Biochemist: The target is an Arm DNA-binding domain-containing protein from Pseudomonadota, perhaps only one domain of it. The binder is a 68-residue minibinder.
Target sequence: MLTNLALKALKPEPKPYKKSDGGGLFILVEANGSKLWRFTYRHKGKQKLLSGGRFPQVSLVEARAWREMMKHQLALGLDPSEERRKEAEATSVGEGSSFEDVAREWLEARMLS
Starting binder sequence: SELLELNYRLFKAIQAGDKELAARFRRLYNRAYRSASEADRELGRAQLRYLSKQYPEFAEILMPEGEQ

A model of the two together, with the target as the first chain:
Amino acid sequence: MLTNLALKALKPEPKPYKKSDGGGLFILVEANGSKLWRFTYRHKGKQKLLSGGRFPQVSLVEARAWREMMKHQLALGLDPSEERRKEAEATSVGEGSSFEDVAREWLEARMLS
Amino acid sequence: SELLELNYRLFKAIQAGDKELAARFRRLYNRAYRSASEADRELGRAQLRYLSKQYPEFAEILMPEGEQ
Repeated sequence: MLTNLALKALKPEPKPYKKSDGGGLFILVEANGSKLWRFTYRHKGKQKLLSGGRFPQVSLVEARAWREMMKHQLALGLDPSEERRKEAEATSVGEGSSFEDVAREWLEARMLS
Repeated sequence: SELLELNYRLFKAIQAGDKELAARFRRLYNRAYRSASEADRELGRAQLRYLSKQYPEFAEILMPEGEQ
């Protein structure tokens, strides 16, 4: 479980790293010092990742509240990633790998290494 | 809970860009808030703050002045 003190103390490192708050919520610390909220979940057997904003603009309490909103959508049988993609698709038509999926895979590979 | 359901509907109205609908759900949220548990109230307020920060165009609907 994260605390506000711990979040403020996180420092950038040469490689991005993450710290979990549990329940699929974590903070991603980028090499440039950005602290980004992420939510990971499974849907239909696939691992998915959502961006939830930047600490400290989005506080720990607010990020946890965001996680609960995303979990509520999942409980209703909706995929939060797909809902956001559908809205973007209403203004354009396209196929292929989404930018989010590619970015997520790239980040996960670097953090594992 | 009714607050979680209303926050979902509020979020959908925001995604549709529909300020009038968002305002209607925000008023229903106020009614549900009065009968909600303290824990649900705290969660619901944090959710409104999150949405207002992520969708500034809706901030006056979501967090009216004097909410402090």
Where do they meet?

Structural biologist: Mostly on target helices, with binder helices 1 and 3 doing much of the work. On helix 1, the binder's Tyr8 lies against the target's His72, Gln73, Leu76 and Leu78, and Lys12 forms a salt bridge with Glu83. On helix 3, Leu43, Gln47 and Leu51 cover the target's Ala65, Glu68 and Met69. Tyr50 sits among Gly52, Val58, Glu62, Trp66 and Met69, while Arg49 and Lys53 both pair with Glu62. A structure prediction model produced every structure and binding outcome we discuss; none was measured.

Biochemist: Take p.Leu43Ala + p.Arg49Ala, both on helix 3. How does that mutant compare with the template?

Structural biologist: It is expected to be a weaker binder. Leu43 covers the target's Ala65 and Glu68, and Ala43 loses both. Ala49 still touches Glu62 but cannot form Arg49's salt bridge. Lost apolar surface and lost charge pairing probably both matter, though the pair can't be separated. The template stays as it was.

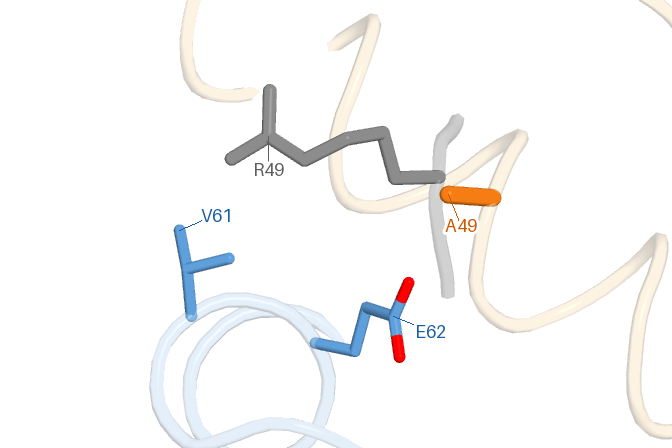
Close-up of p.Arg49Ala, with the old side chain gray, the new one orange and the target's Val61 and Glu62 blue. Throughout, dashed lines are the polar contacts of just the one model drawn; the text counts only contacts that most of the models share.

Biochemist: On helix 1, what about p.Leu4His + p.Gln15His?

Structural biologist: The predicted effect is negative, so neither edit is kept. His4 only grazes the target's His72, just as Leu4 does. His15 settles against Glu87, which Gln15 merely brushes. The contacts don't explain the loss.

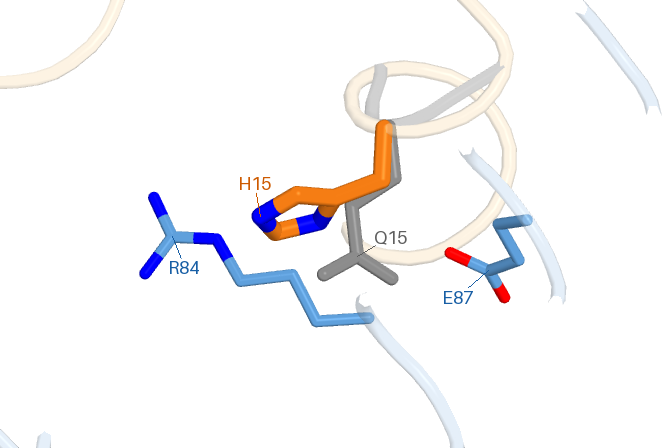
Close-up of p.Gln15His, the old binder laid onto the new pose, with the target's Arg84 and Glu87.

Biochemist: Next, p.Ala16Asn + p.Ala46Lys, one on helix 1 and one on helix 3.

Structural biologist: This mutant is expected to be a much weaker binder, and the template is unchanged. Asn16 moves from the edge of the target's Glu87 to Phe99, and Lys46 lies on Val61, where Ala46 lightly meets Val61, Glu62 and Ala65. Phe11 also gains Met69. More contact doesn't help here, perhaps because polar and charged groups now face apolar side chains.

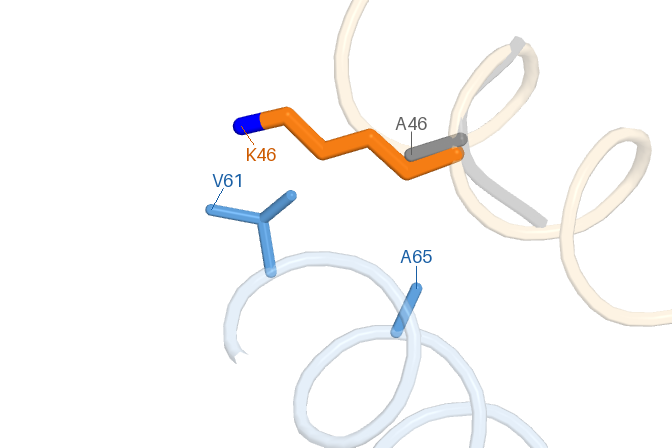
Close-up of p.Ala46Lys, the old binder laid onto the new pose, with the target's Val61 and Ala65.

Biochemist: And p.Gln15His by itself?

Structural biologist: It too is expected to be a weaker binder, so Gln15 remains. The histidine rests against the target's Arg84 and Glu87. Elsewhere, the binder's Phe11 gains Met69 as Tyr50 loses it. This shows that p.Gln15His is predicted to be harmful alone, but leaves p.Leu4His unjudged. Again, the contacts offer no clear reason.

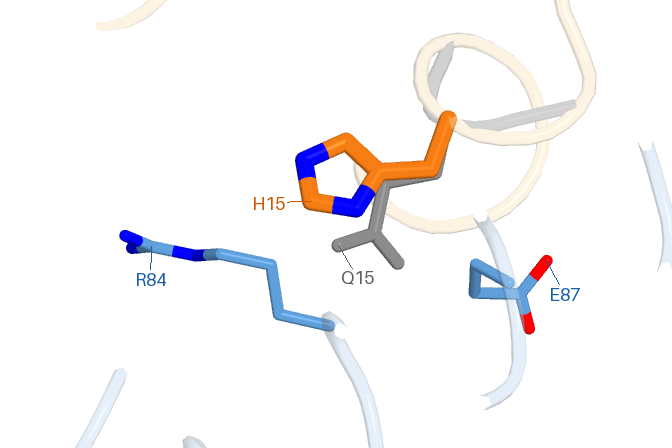
Close-up of p.Gln15His as a single edit, the old binder laid onto the new pose, with the target's Arg84 and Glu87.

Biochemist: Now helix 3, with p.Gln47Asp.

Structural biologist: The predicted effect is strongly negative, and Gln47 stays. In the template, it hydrogen-bonds to the backbone of the target's Ala65 and lies over Ala65 and Met69. With Asp47, the model can't place the binder with confidence. A shorter, negatively charged side chain is probably a poor match for those apolar neighbors.

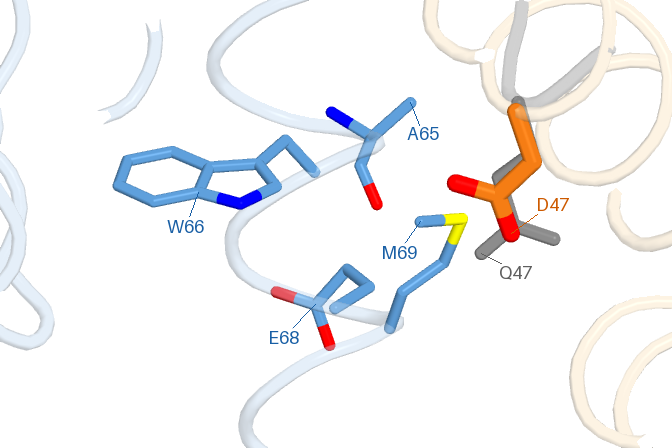
Close-up of p.Gln47Asp, the mutant laid onto the earlier design's pose, with the target's Ala65, Trp66, Glu68 and Met69.

Biochemist: How about p.Tyr8Lys + p.Gln54Gly, on helices 1 and 3?

Structural biologist: It is expected to be a far weaker binder, and the template holds. Tyr8 covers the target's His72, Gln73, Leu76 and Leu78; Gln54 only skims Gly52, Gly53 and Val58. No reliable placement remains for the mutant. Exchanging an aromatic ring for a charged chain beside two leucines is a likely cause, but the glycine may contribute.

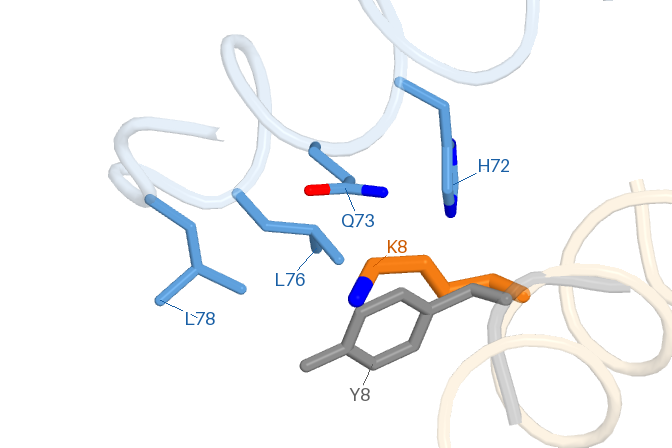
Close-up of p.Tyr8Lys, the mutant laid onto the earlier design's pose, with the target's His72, Gln73, Leu76 and Leu78.

Biochemist: Then p.Tyr50Arg + p.Lys53His, again on helix 3.

Structural biologist: The predicted effect is negative, and large; both original residues stay. Tyr50 hydrogen-bonds to the backbone of the target's Gly52 and to Trp66, and fills the space between Val58, Glu62 and Met69. Lys53 hydrogen-bonds to the backbone of Gln57 and pairs with Glu62. The mutant's pose is too uncertain to read new contacts. Losing the tyrosine's aromatic surface probably hurts, but the edits come together.

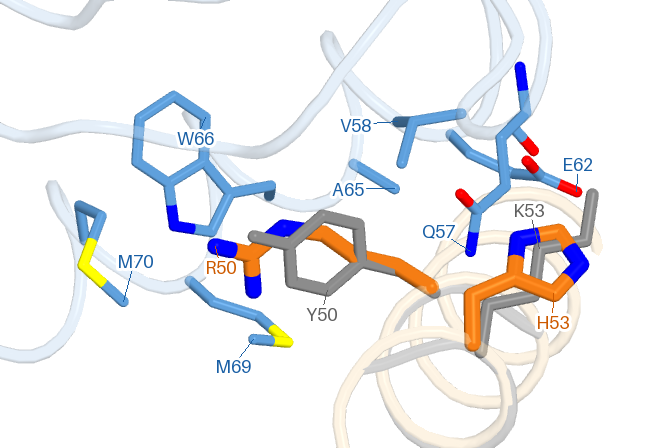
Close-up of p.Tyr50Arg + p.Lys53His, the mutant laid onto the earlier design's pose, with the target's Gln57, Val58, Glu62, Ala65, Trp66, Met69 and Met70.

Biochemist: Let's isolate that second position with p.Lys53Gln.

Structural biologist: This mutant is expected to be a weaker binder, so Lys53 is retained. Gln53 keeps the hydrogen bond to the backbone of the target's Gln57 and makes another to Glu62. What disappears is the salt bridge, which suggests that positive charge opposite Glu62 is worth having.

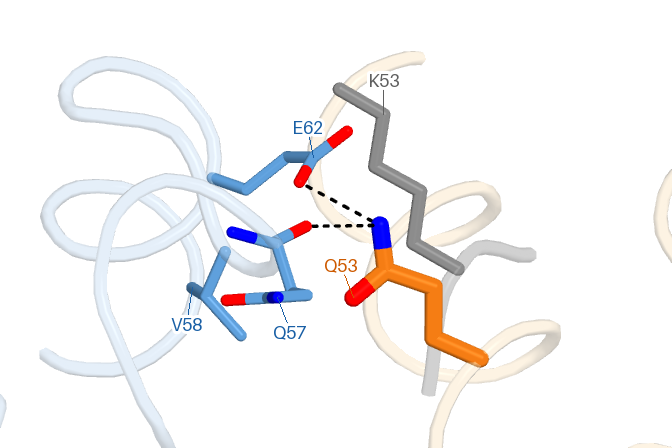
Close-up of p.Lys53Gln, with the target's Gln57, Val58 and Glu62.

Biochemist: What if charge is kept at the neighboring arginine: p.Arg49Lys + p.Gln54Glu?

Structural biologist: It is expected to be a much weaker binder, and the template doesn't change. Lys49 still lies against the target's Glu62, but without Arg49's salt bridge. Glu54 gives up Gln54's light contacts with Gly52, Gly53 and Val58. The lost charge pairing may contribute; how much belongs to each edit is unknown.

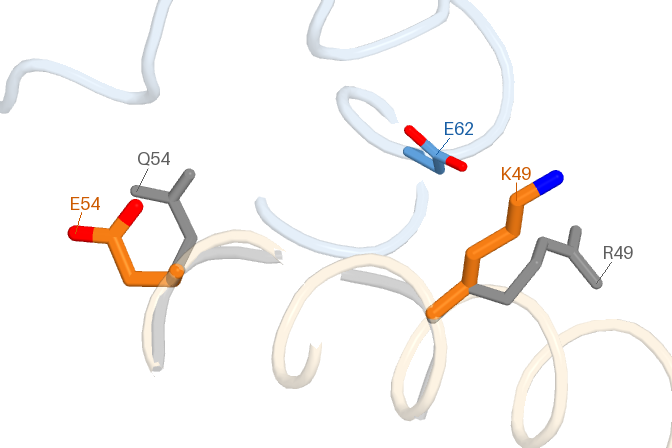
Close-up of p.Arg49Lys + p.Gln54Glu, the old binder laid onto the new pose, with the target's Glu62.

Biochemist: Back to position 53, with p.Lys53Ser.

Structural biologist: The predicted effect is negative, and lysine stays. Ser53 only skims the target's Val58, losing both the hydrogen bond to Gln57's backbone and the salt bridge with Glu62. It is probably too short, and it carries no charge.

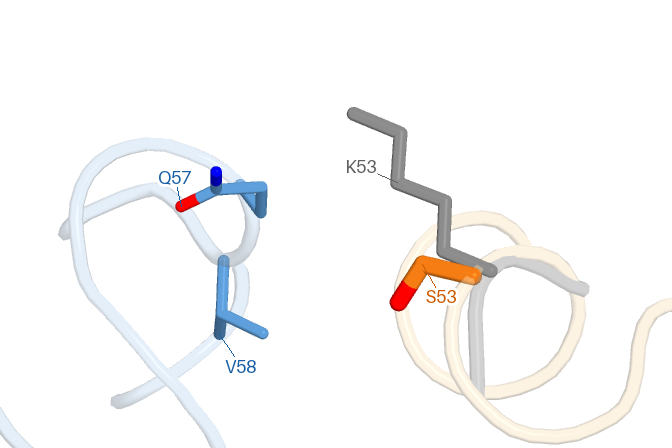
Close-up of p.Lys53Ser, the old binder laid onto the new pose, with the target's Gln57 and Val58.

Biochemist: Now p.Leu4Ile + p.Tyr55Phe, on helix 1 and in a loop.

Structural biologist: This one is expected to be a stronger binder, so Ile4 and Phe55 enter the template. Yet neither edit changes its own contacts: residue 4 still just meets the target's His72, and residue 55 touches nothing on the target. Elsewhere, the binder's Phe11 gains Met69 and Arg24 gains Phe99, while Tyr50 loses Met69. The cause remains unclear, as does each edit's share.

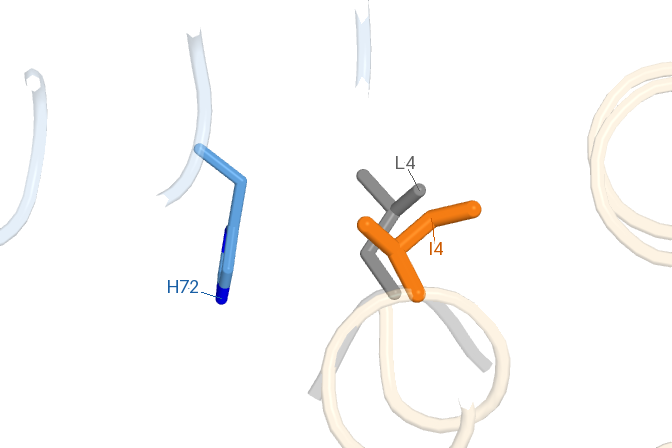
Close-up of p.Leu4Ile, the old binder laid onto the new pose, with the target's His72.

Biochemist: On that new template, try p.Leu21Asn + p.Leu51Val, on helices 2 and 3.

Structural biologist: It is expected to be a weaker binder, and both leucines stay. Leu21 lies on the target's Phe99, but Asn21 makes no lasting contact; Val51 keeps Met69. The whole pose also shifts: Glu2 loses its salt bridge with Arg110, and Leu6 and Arg9 leave Trp106, while Ile4 gains Glu68, Glu5 gains His72 and Lys19 pairs with Glu105. A polar asparagine probably suits Phe99 poorly, but the shift blurs the comparison.

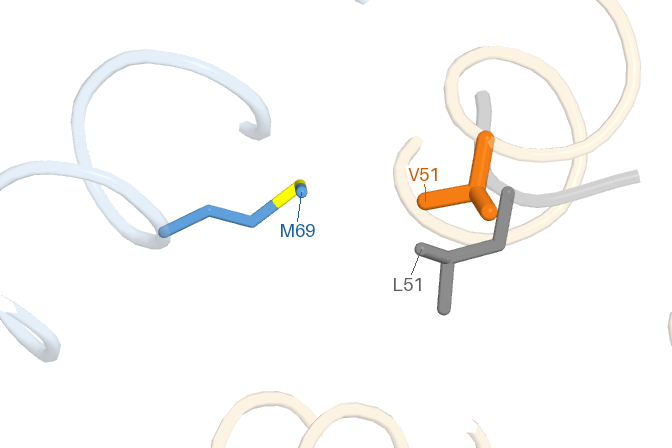
Close-up of p.Leu51Val, the old binder laid onto the new pose, with the target's Met69.

Biochemist: And p.Glu2Pro + p.Arg9Leu, both on helix 1?

Structural biologist: The predicted effect is negative, so the template stands. Pro2 cannot replace Glu2's salt bridge with the target's Arg110. Leu9 trades Arg9's contact with Trp106 for glancing ones with Phe99 and Ala103. Lys12 gains Phe99, but Phe11 loses Met69, Arg24 loses Phe99, and Asp18 comes near the like-charged Glu100. The lost charge pairing may matter, though no single change can be blamed.

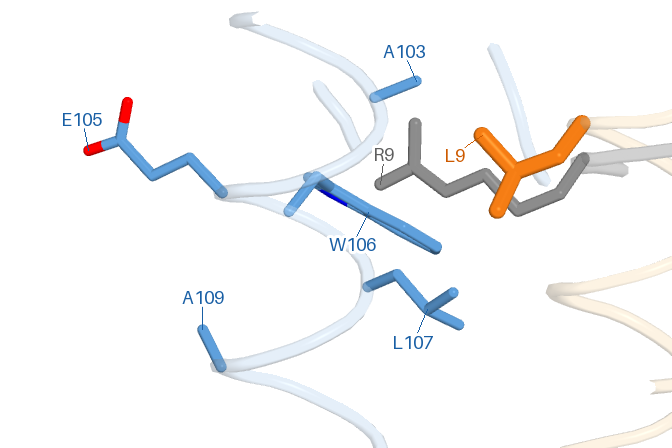
Close-up of p.Arg9Leu, with the target's Ala103, Glu105, Trp106, Leu107 and Ala109.

Biochemist: Next is p.Ser35Lys, on helix 2.

Structural biologist: The mutant is expected to be a stronger binder, and Lys35 is carried forward. Neither side chain reaches the target, but the pose shifts. Ile4 now meets the target's Glu68 and Met69, and Glu5 meets His72. In exchange, Glu2 loses its salt bridge with Arg110, Leu6 leaves Trp106 and Tyr8 leaves Leu76. The contacts don't show why the balance is favorable.

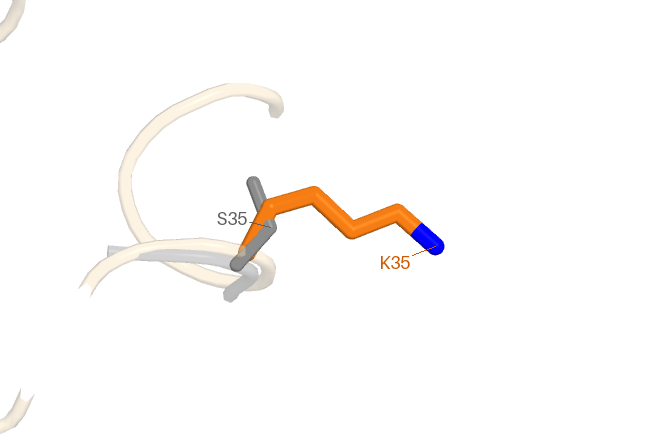
Close-up of p.Ser35Lys, the old binder laid onto the new pose, with no target residue close enough to be drawn.

Biochemist: With Lys35 in place, what of p.Phe11Gln + p.Lys53Arg?

Structural biologist: It is expected to be a far weaker binder, so neither edit is kept. Phe11 lightly meets the target's Glu87, while Lys53 bonds to Gln57's backbone and pairs with Glu62. The mutant has no trustworthy placement. Arg53 preserves the positive charge, so charge alone can't explain the result, and the two edits can't be separated.

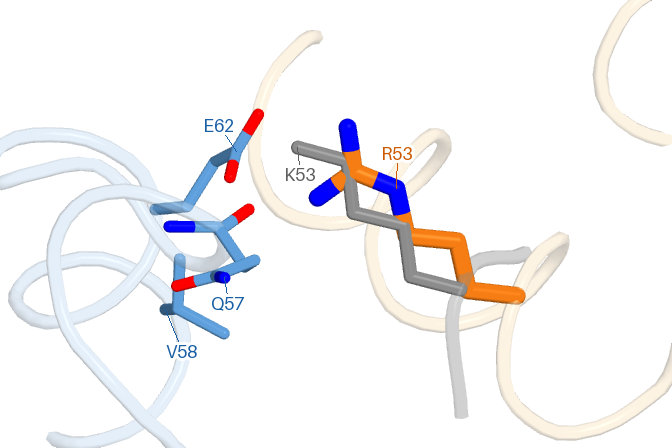
Close-up of p.Lys53Arg, the mutant laid onto the earlier design's pose, with the target's Gln57, Val58 and Glu62.

Biochemist: Position 47 again, now as p.Gln47Leu + p.Glu60Pro, with the second edit on helix 4.

Structural biologist: The predicted effect is positive, and the template takes on Leu47 and Pro60. Leu47 covers the target's Ala65 and Met69, where Gln47 has only Met69 in the current template. Pro60 just grazes Ala103, which Glu60 doesn't reach. The pose shifts as well. An apolar side chain probably suits Ala65 and Met69 better, but proline may share the credit.

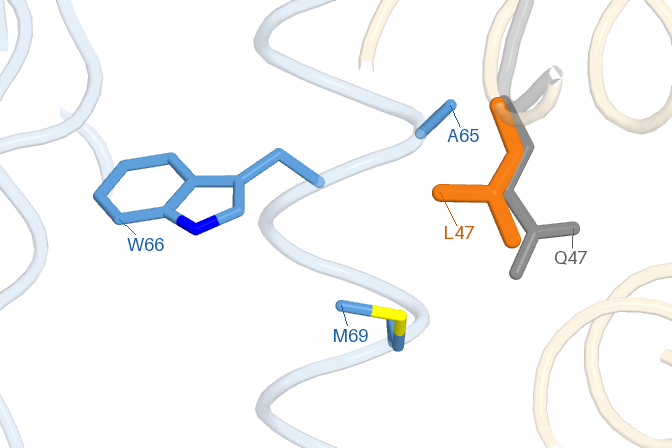
Close-up of p.Gln47Leu, the old binder laid onto the new pose, with the target's Ala65, Trp66 and Met69.

Biochemist: And p.Glu57Gln, also on helix 4?

Structural biologist: It is predicted to bind about as well as the template, so Glu57 stays. Gln57 rests on the target's Phe99, where Glu57 only brushes Thr91. Tyr8 also gains Leu76, and Phe11 gains Glu87. Those added contacts bring no clear predicted benefit.

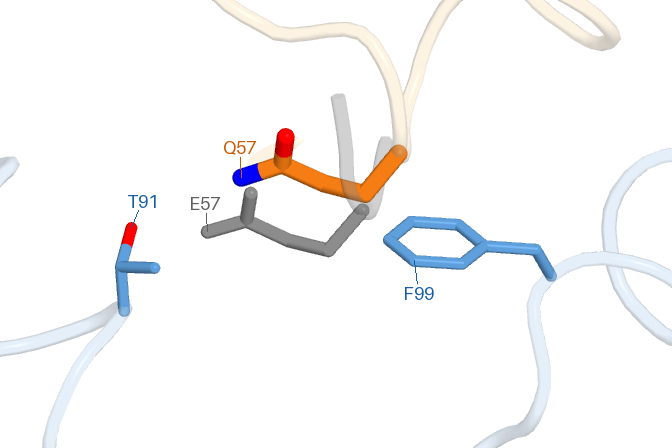
Close-up of p.Glu57Gln, with the target's Thr91 and Phe99.

Biochemist: Which design finishes as the best?

Structural biologist: The template with p.Leu4Ile + p.Ser35Lys + p.Gln47Leu + p.Tyr55Phe + p.Glu60Pro. It is expected to be a much stronger binder than the starting design, and its modelled interface is confident. Whether it really binds is unknown.
Final binder sequence: SELIELNYRLFKAIQAGDKELAARFRRLYNRAYRKASEADRELGRALLRYLSKQFPEFAPILMPEGEQ

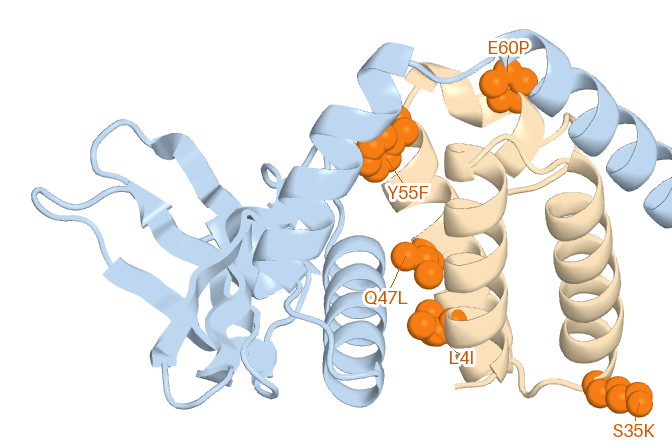
The whole final complex, with the target pale blue, the binder pale orange and the side chains that differ from the start shown as orange spheres.

Biochemist: So what does this target want from a binder?

Structural biologist: The predictions favor a helix 3 that combines apolar and positively charged side chains. Leucines at 43, 47 and 51 cover the target's Ala65 and Met69 region. Aspartate at 47 is predicted to be very harmful; leucine there arrives in a favorable pair. Tyr50 fills the space around Gly52, Val58, Glu62 and Trp66. Lysine is the best choice tried at 53: glutamine and serine each weaken predicted binding alone, while histidine and arginine fail only in pairs. Arg49 also pairs with Glu62, though its replacements were never tested alone.

On helix 1, the predictions favor an aromatic Tyr8 near His72 and Gln73, Lys12 facing Glu83 and Glu87, and Gln15 rather than histidine. Farther along the target, Ile14 and Ile61 meet Phe99, and Asn30 hydrogen-bonds to Trp106. What to avoid is negative charge against the Ala65 and Met69 patch, loss of positive charge opposite Glu62, and the assumption that more contacts mean better binding.